# Fitting a nanobody to an oyster START domain

How does a binder cover a largely greasy surface while satisfying the polar groups scattered across it? This site on a START domain-containing protein from Crassostrea gigas poses that problem, mixing methionines, leucines and isoleucines with hydroxyls, amides and charges.

Target sequence: MICFFFWFQPDLRINRACTASAMLGLISPRDFVDLILVRETDECFSTNAISIEYPECPEVKDHVRGWNWSCGMICVKYPDDPNKCKLVSLIQPDIKGMLPKNVVESAIPGSMVEFFTKLEEALKKDGKISS

Starting nanobody: QVQLVESGGGSVQAGGSLRLSCAASGYTSSINMYGWFRQAPGKEREGVAALSTSGGSTYYADSVKGRFTVSLDNAKNTVYLQMNSLKPEDTALYYCAALTIYYGGYSLSGFEDYWGQGTQVTVSA

Computed backbone of the complex, before any changes:
């Protein structure tokens, strides 16, 4: 998945993330070059991202360069319970290429529910959250 | 895991009709698109028709528009290809395919595709 990254600061990096092809090559692999900022305040802990053009990671002919508009994951702290948080995802991808936009967009809600379900299960298995 | 099983192939004279079926089983709720592909002898596999599972949008190769219809029976998890006005050039091994689109916490994670074994369609002059 992650093909390249560069650290400017402990909390600031650039990632190139890749996907594989599908449907016998009819669906080209994608890559995304994202600037990622990690922040913590008294109210929240967040990973904040947006795609950028980065000269040292140019487009390659075998990949469709996607674009993430402002996105990230935010862990919102509960002021009256330090053992709880609310986890929020903001996702605004443009995966480009030939897939119809309505198909791409319609896949988001179900896929996000599945992502959070699997995340919760993994965290419980690792003992990071209670049941 | 998703499994796809095609059926309904056979031999027919030009101008005839056939209906192909593709029964999907396993974790089918994750499927975002179904597609029909075909491969004639000595040729590469090509897309024929596709259907979105949300909204029911359909897509067709130019060579089959107006003759072929793709549809989905959600209750049976079965995709159909109704092939009318068949021509000898439609002779091929027909494959059912399915696509799942995965997102992570803030971005695309990837794609997964699934394929059936194929069903033969032969159209004689």
């Amino acid at each position: 998945m992650i093909c390249f990254f560069f650290w400017f600061q402990p909390d600031l990096r650039i990632n190139r993330a890749c996907t594989a092809s599908a449907m016998l090559g009819l669906i080209s692999p994608r890559d995304f070059v994202d600037l990622i900022l990690v922040r913590e305040t008294d109210e929240c802990f967040s990973t904040n991202a947006i795609s950028i053009e980065y000269p040292e990671c140019p487009e390659v002919k075998d990949h469709v360069r996607g674009w993430n508009w402002s996105c990230g994951m935010i862990c919102v702290k509960y002021p009256d319970d330090p053992n709880k948080c609310k986890l929020v995802s903001l996702i605004q991808p443009d995966i480009k290429g030939m897939l119809p936009k309505n198909v791409v967009e319609s896949a988001i809600p179900g896929s996000m529910v599945e992502f959070f379900t699997k995340l919760e299960e993994a965290l419980k298995k690792d003992g990071k959250i209670s049941s | 895991q998703v499994q796809l099983v095609e059926s309904g192939g056979g031999s027919v004279q030009a101008g005839g009709s056939l209906r192909l079926s593709c029964a999907a089983s396993g974790y089918t709720s994750s499927i975002n698109m179904y597609g029909w592909f075909r491969q004639a002898p000595g040729k590469e596999r090509e897309g024929v028709a596709a259907l979105s599972t949300s909204g029911g949008s359909t897509y067709y190769a130019d060579s089959v528009k107006g003759r072929f219809t793709v549809s989905l029976d959600n209750a049976k998890n079965t995709v159909y290809l109704q092939m009318n006005s068949l021509k000898p050039e439609d002779t091929a091994l027909y494959y059912c395919a399915a696509l799942t689109i995965y997102y992570g916490g803030y971005s695309l994670s990837g794609f997964e595709d699934y394929w059936g074994q194929g069903t033969q369609v032969t159209v004689s002059a």

All structures and binding outcomes here are computed by a model, not measured in a laboratory. Numbering is sequential along each chain rather than by an antibody scheme. Each mutant is built on the running best, initially the starting nanobody, and compared with it.

## L108P

In the binder's CDR3 loop, L108 rests against target T19, R30, F32 and I95. What happens with proline here?

Prediction: The mutant is expected to be a much weaker binder and is set aside. No reliable pose emerges, so contacts cannot explain why. Proline restricts the backbone, which may be costly in this sequence context.

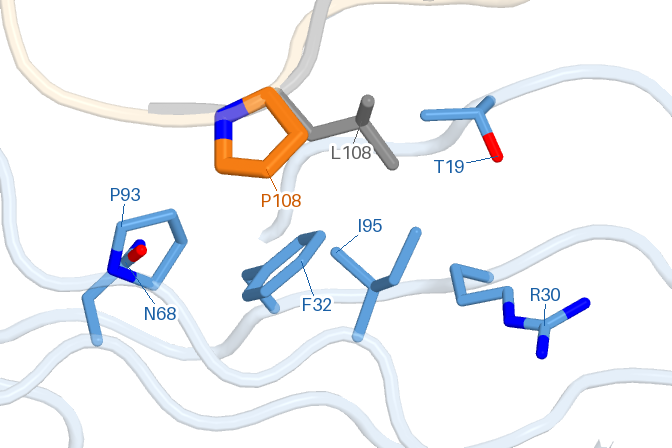
L108P near target T19, R30, F32 and I95, with the old side chain gray, the new one orange and target residues blue. The close-ups each come from a single predicted structure, whose polar contacts are dashed; only those that persist from model to model count as bonds in the text.

## S54Y

S54 in CDR2 hydrogen-bonds to target S106. How does the larger tyrosine compare?

Prediction: Affinity is expected to stay about level, so serine remains. Tyrosine leans on target S106 in place of the hydrogen bond, apparently an even trade.

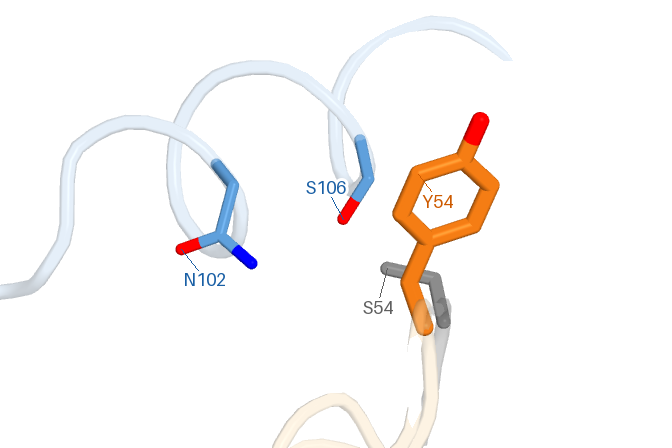
S54Y beside target N102 and S106.

## S57I/L108P

S57 in CDR2 grazes target N102, while binder L108 meets target T19, R30, F32 and I95. What do isoleucine and proline do together?

Prediction: This mutant is predicted to bind more tightly and becomes the running best. I57 meets target P100, and P108 settles against target F32, P93 and I95. Other contacts shift: binder S52 replaces M33 against target V103, and binder S54 loses its hydrogen bond.

Only S57I separates this mutant from L108P alone, so isoleucine makes the difference when proline is present, plausibly by adding a nonpolar anchor. Whether proline itself helps is unknown.

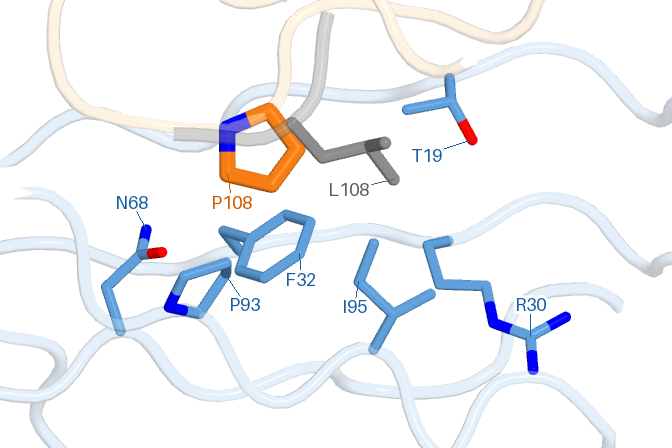
L108P from the double mutant, with target F32, P93 and I95.

## Y106D

Y106 in CDR3 lies across target strand residues T47, A49, C71 and G72. Does aspartate suit this patch?

Prediction: The mutation is expected to reduce affinity sharply, and tyrosine stays. The model finds no dependable pose. Aspartate probably covers too little of this uncharged surface, and its charge would be costly to remove from water.

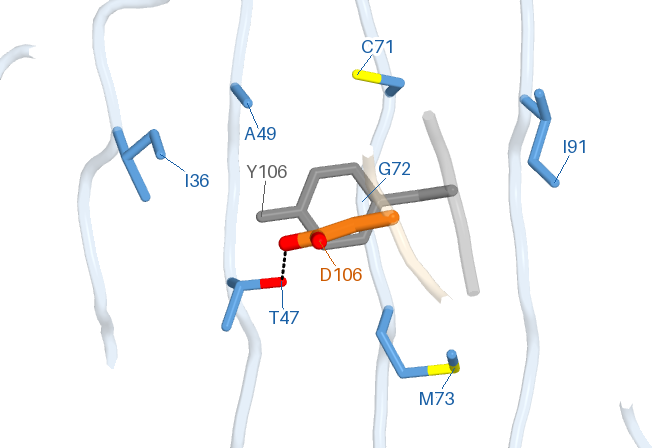
Y106D with target T47, A49, C71 and G72.

## Y59I/S107H

Y59 in CDR2 contacts target L26, and S107 in CDR3 brushes target N68. What follows when one position loses a ring and the other gains one?

Prediction: A far weaker binder is expected, with no trustworthy pose, and neither mutation is kept. Isoleucine might fall short of target L26, or histidine might crowd its neighbours, but the effects cannot be separated.

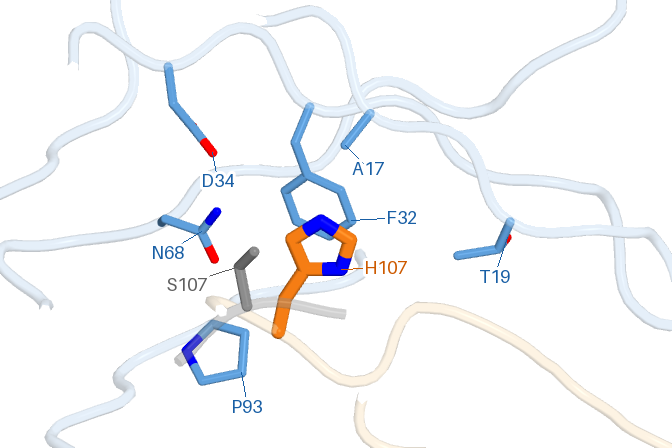
S107H near target T19, F32, D34 and N68.

## A98G

A98, at the base of CDR3, has only marginal contact with target M23. Does its methyl group matter?

Prediction: The mutant is predicted to bind much more weakly, so alanine remains. Its pose is uncertain, and such a faint contact hardly explains the loss. Glycine may loosen the base of the loop.

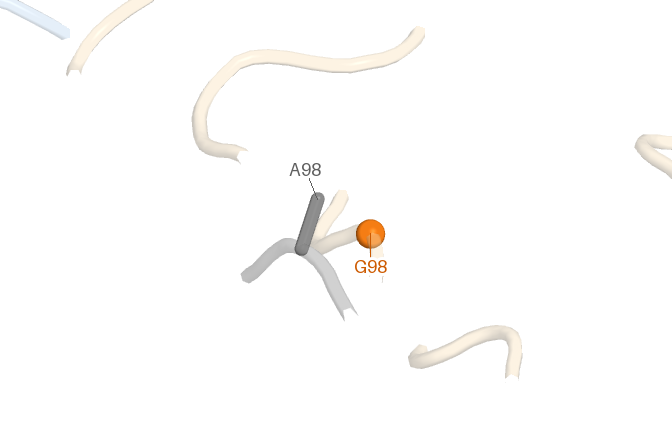
A98G, with no target residue close enough to draw.

## A97V/P108D

In CDR3, A97 touches target M23, and P108 touches target F32, P93 and I95. How do valine and aspartate fare?

Prediction: Together they are expected to reduce affinity greatly, and both are dropped. No clear pose forms. A charge among nonpolar residues is one plausible cause and crowding by valine another, though neither is tested alone.

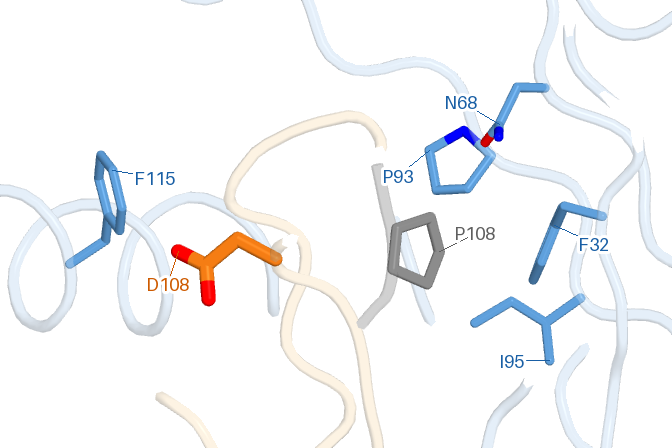
P108D laid onto the earlier design's pose, near target F32, P93 and I95.

## Y27F

Y27 in CDR1 sits against target E114. What does removing its hydroxyl do?

Prediction: This is expected to be a much weaker binder, so tyrosine is retained. F27 has no lasting target contact, and binder S29 now hydrogen-bonds to target E114. Binder A97, I101 and Y106 lose contact with target M23, I95 and T47, respectively. The hydroxyl may help seat the ring beside the glutamate, with consequences across the interface.

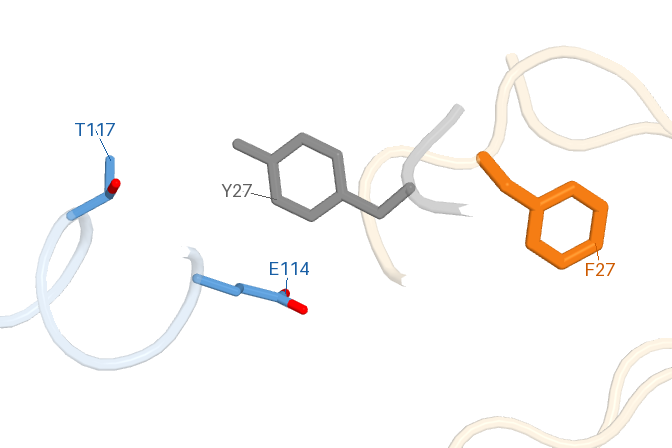
Y27F with target E114 and T117.

## G55D

G55 in CDR2 makes no consistent contact with the target. Is there a place for aspartate here?

Prediction: The mutant is predicted to bind far more weakly and is discarded. It has no reliable pose, and contacts offer no explanation. The loop may need a backbone shape that glycine adopts easily.

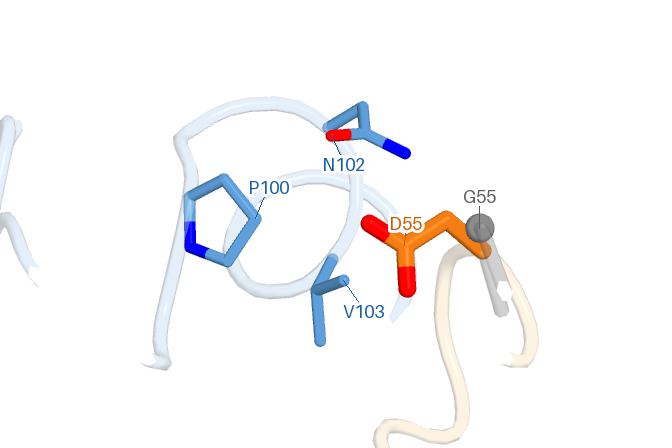
G55D laid onto the earlier design's pose, near target P100, N102 and V103.

## A98Y/F111L

In CDR3, A98 skims target M23, while F111 nestles among target T19, A22, I27, R30, I95 and L99. What if the first grows and the second shrinks?

Prediction: The pair is expected to reduce affinity steeply and is not kept. The model cannot place the binder with confidence. Tyrosine may crowd the loop base, or leucine may underfill the ring's space; either could be responsible.

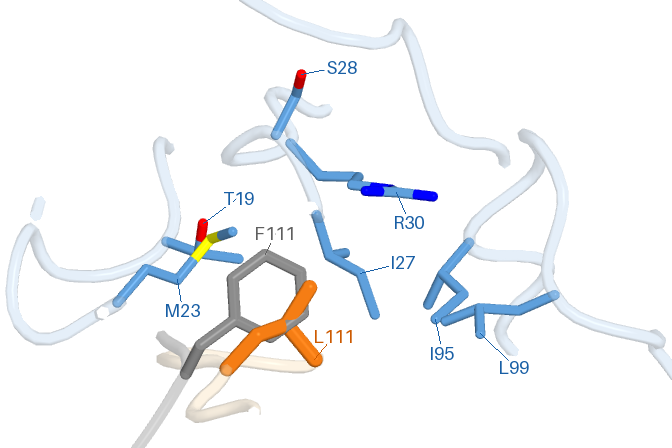
F111L among target T19, I27, R30, I95 and L99.

## Y102L

Y102 in CDR3 has no persistent partner on the target. Does leucine change anything?

Prediction: The mutation is expected to enhance affinity and joins the running best. Leucine also lacks a steady partner, and binder F111 loses contact with target R30, so contacts do not explain the gain. An effect on loop shape is possible.

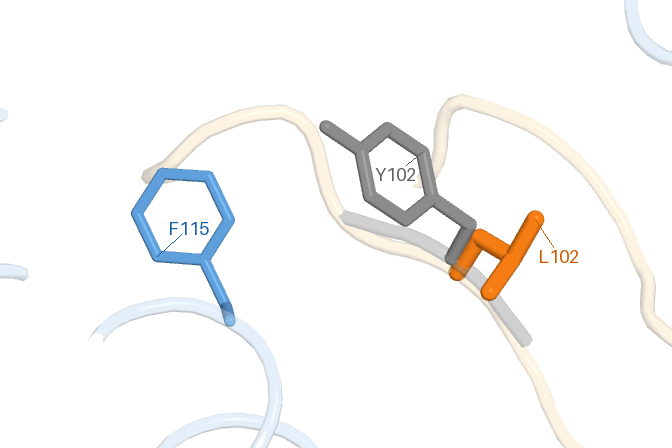
Y102L with target F115.

## Y34F/L99A

Y34 in CDR1 lightly touches target M23, while binder L99 in CDR3 contacts both M23 and the target's own L99. What comes of trimming both binder side chains?

Prediction: A much weaker binder is expected, and the running best stands. F34 still grazes target M23, and A99 reaches that methionine but no longer target L99. Binder M33, A97 and F111 also lose contacts, while binder E112 gains a salt bridge to target K118. Lost nonpolar packing probably outweighs the bridge, although neither mutation can be blamed alone.

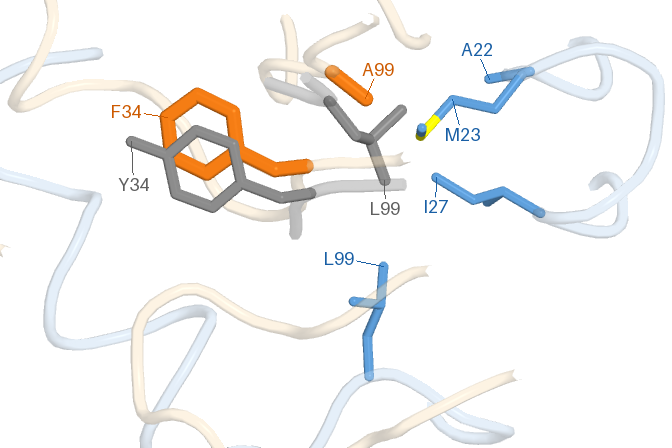
Y34F/L99A with target A22, M23, I27 and L99.

## M33I/G105Y

M33 in CDR1 lies against target M23, I27 and M98. In CDR3, the backbone of G105 hydrogen-bonds to target S89. How do a branched chain and an aromatic ring fit?

Prediction: The mutant is predicted to bind far more weakly, without a settled pose, and is left behind. Tyrosine may obstruct the backbone's close approach, or isoleucine may lack methionine's flexible reach. Their shares are unresolved.

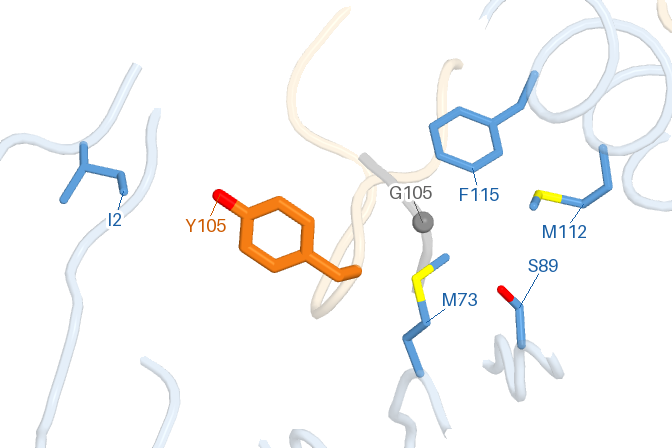
G105Y laid onto the earlier design's pose, near target M73, S89, M112 and F115.

## G104N

G104 in CDR3 just reaches target F115. What does adding an amide side chain do?

Prediction: This mutant is expected to be a stronger binder and becomes the running best. N104 still only brushes target F115. Binder S107 regains a hydrogen bond to target N68, while binder F111 loses contact with target I95. The benefit may be indirect, through a small adjustment of the loop.

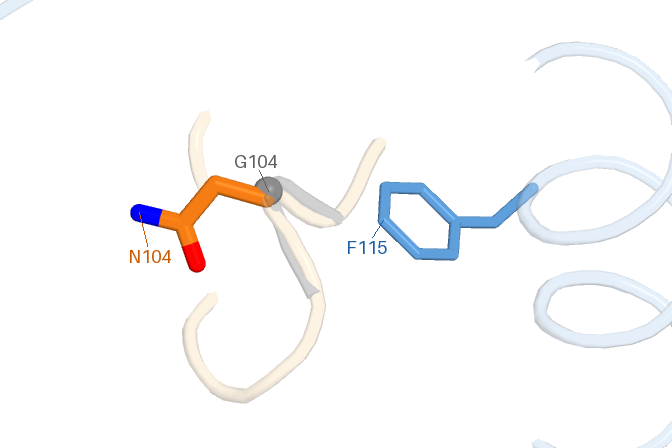
G104N beside target F115.

## I31A

I31 in CDR1 makes glancing contact with target A107. What happens when it shrinks to alanine?

Prediction: Expected affinity is essentially unchanged, and isoleucine stays. Alanine makes similarly faint contact, suggesting that the extra bulk contributes little.

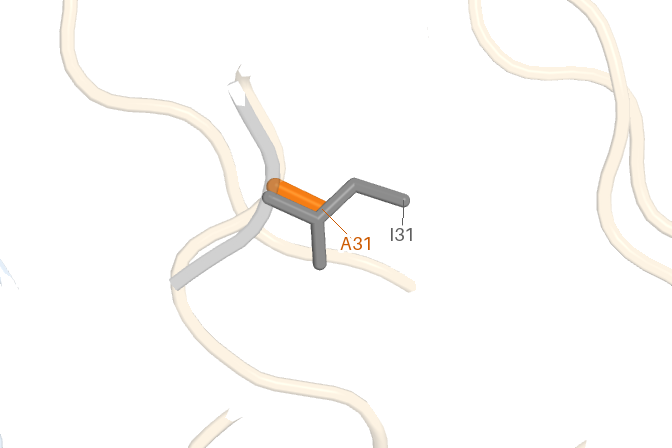
I31A, with no target residue close enough to draw.

## What the predictions favor

The overall best design carries S57I/Y102L/G104N/L108P. It is predicted to bind much more tightly than the starting nanobody, with a confidently modelled interface.

Final sequence: QVQLVESGGGSVQAGGSLRLSCAASGYTSSINMYGWFRQAPGKEREGVAALSTSGGITYYADSVKGRFTVSLDNAKNTVYLQMNSLKPEDTALYYCAALTILYNGYSPSGFEDYWGQGTQVTVSA

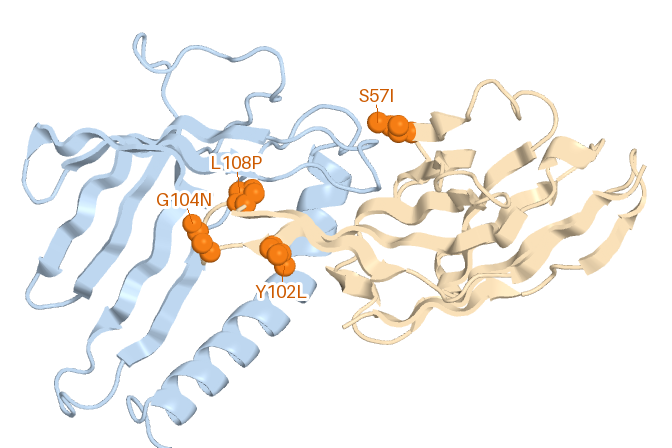
The final complex, with the target pale blue, the binder pale orange and side chains that differ from the start as orange spheres.

The predictions favor broad nonpolar coverage. Binder M33, F37, A97, L99 and W115 cover the target's M23 and L24, with the ring of binder F111 alongside. Binder Y103 lies against target I91, I108 and M112, and the target strands appear to prefer an aromatic ring to a short acid at binder position 106. Isoleucine at binder 57, against target M98 and P100, is favored in combination with proline at 108.

Polar contacts complete the fit. The backbone of binder G105 bonds to target S89, binder S107 to target N68, and binder D113 to the backbone of target M23. Beside target E114, binder position 27 favors tyrosine over phenylalanine.

Binder positions with little direct contact matter too: the predictions favor G55, A98, L102 and N104. They argue against aspartate at 55 or 106 and glycine at 98. More tentatively, since the evidence comes from paired mutations, they discourage charge at 108, bulk at 105, and smaller side chains at 99 or 111.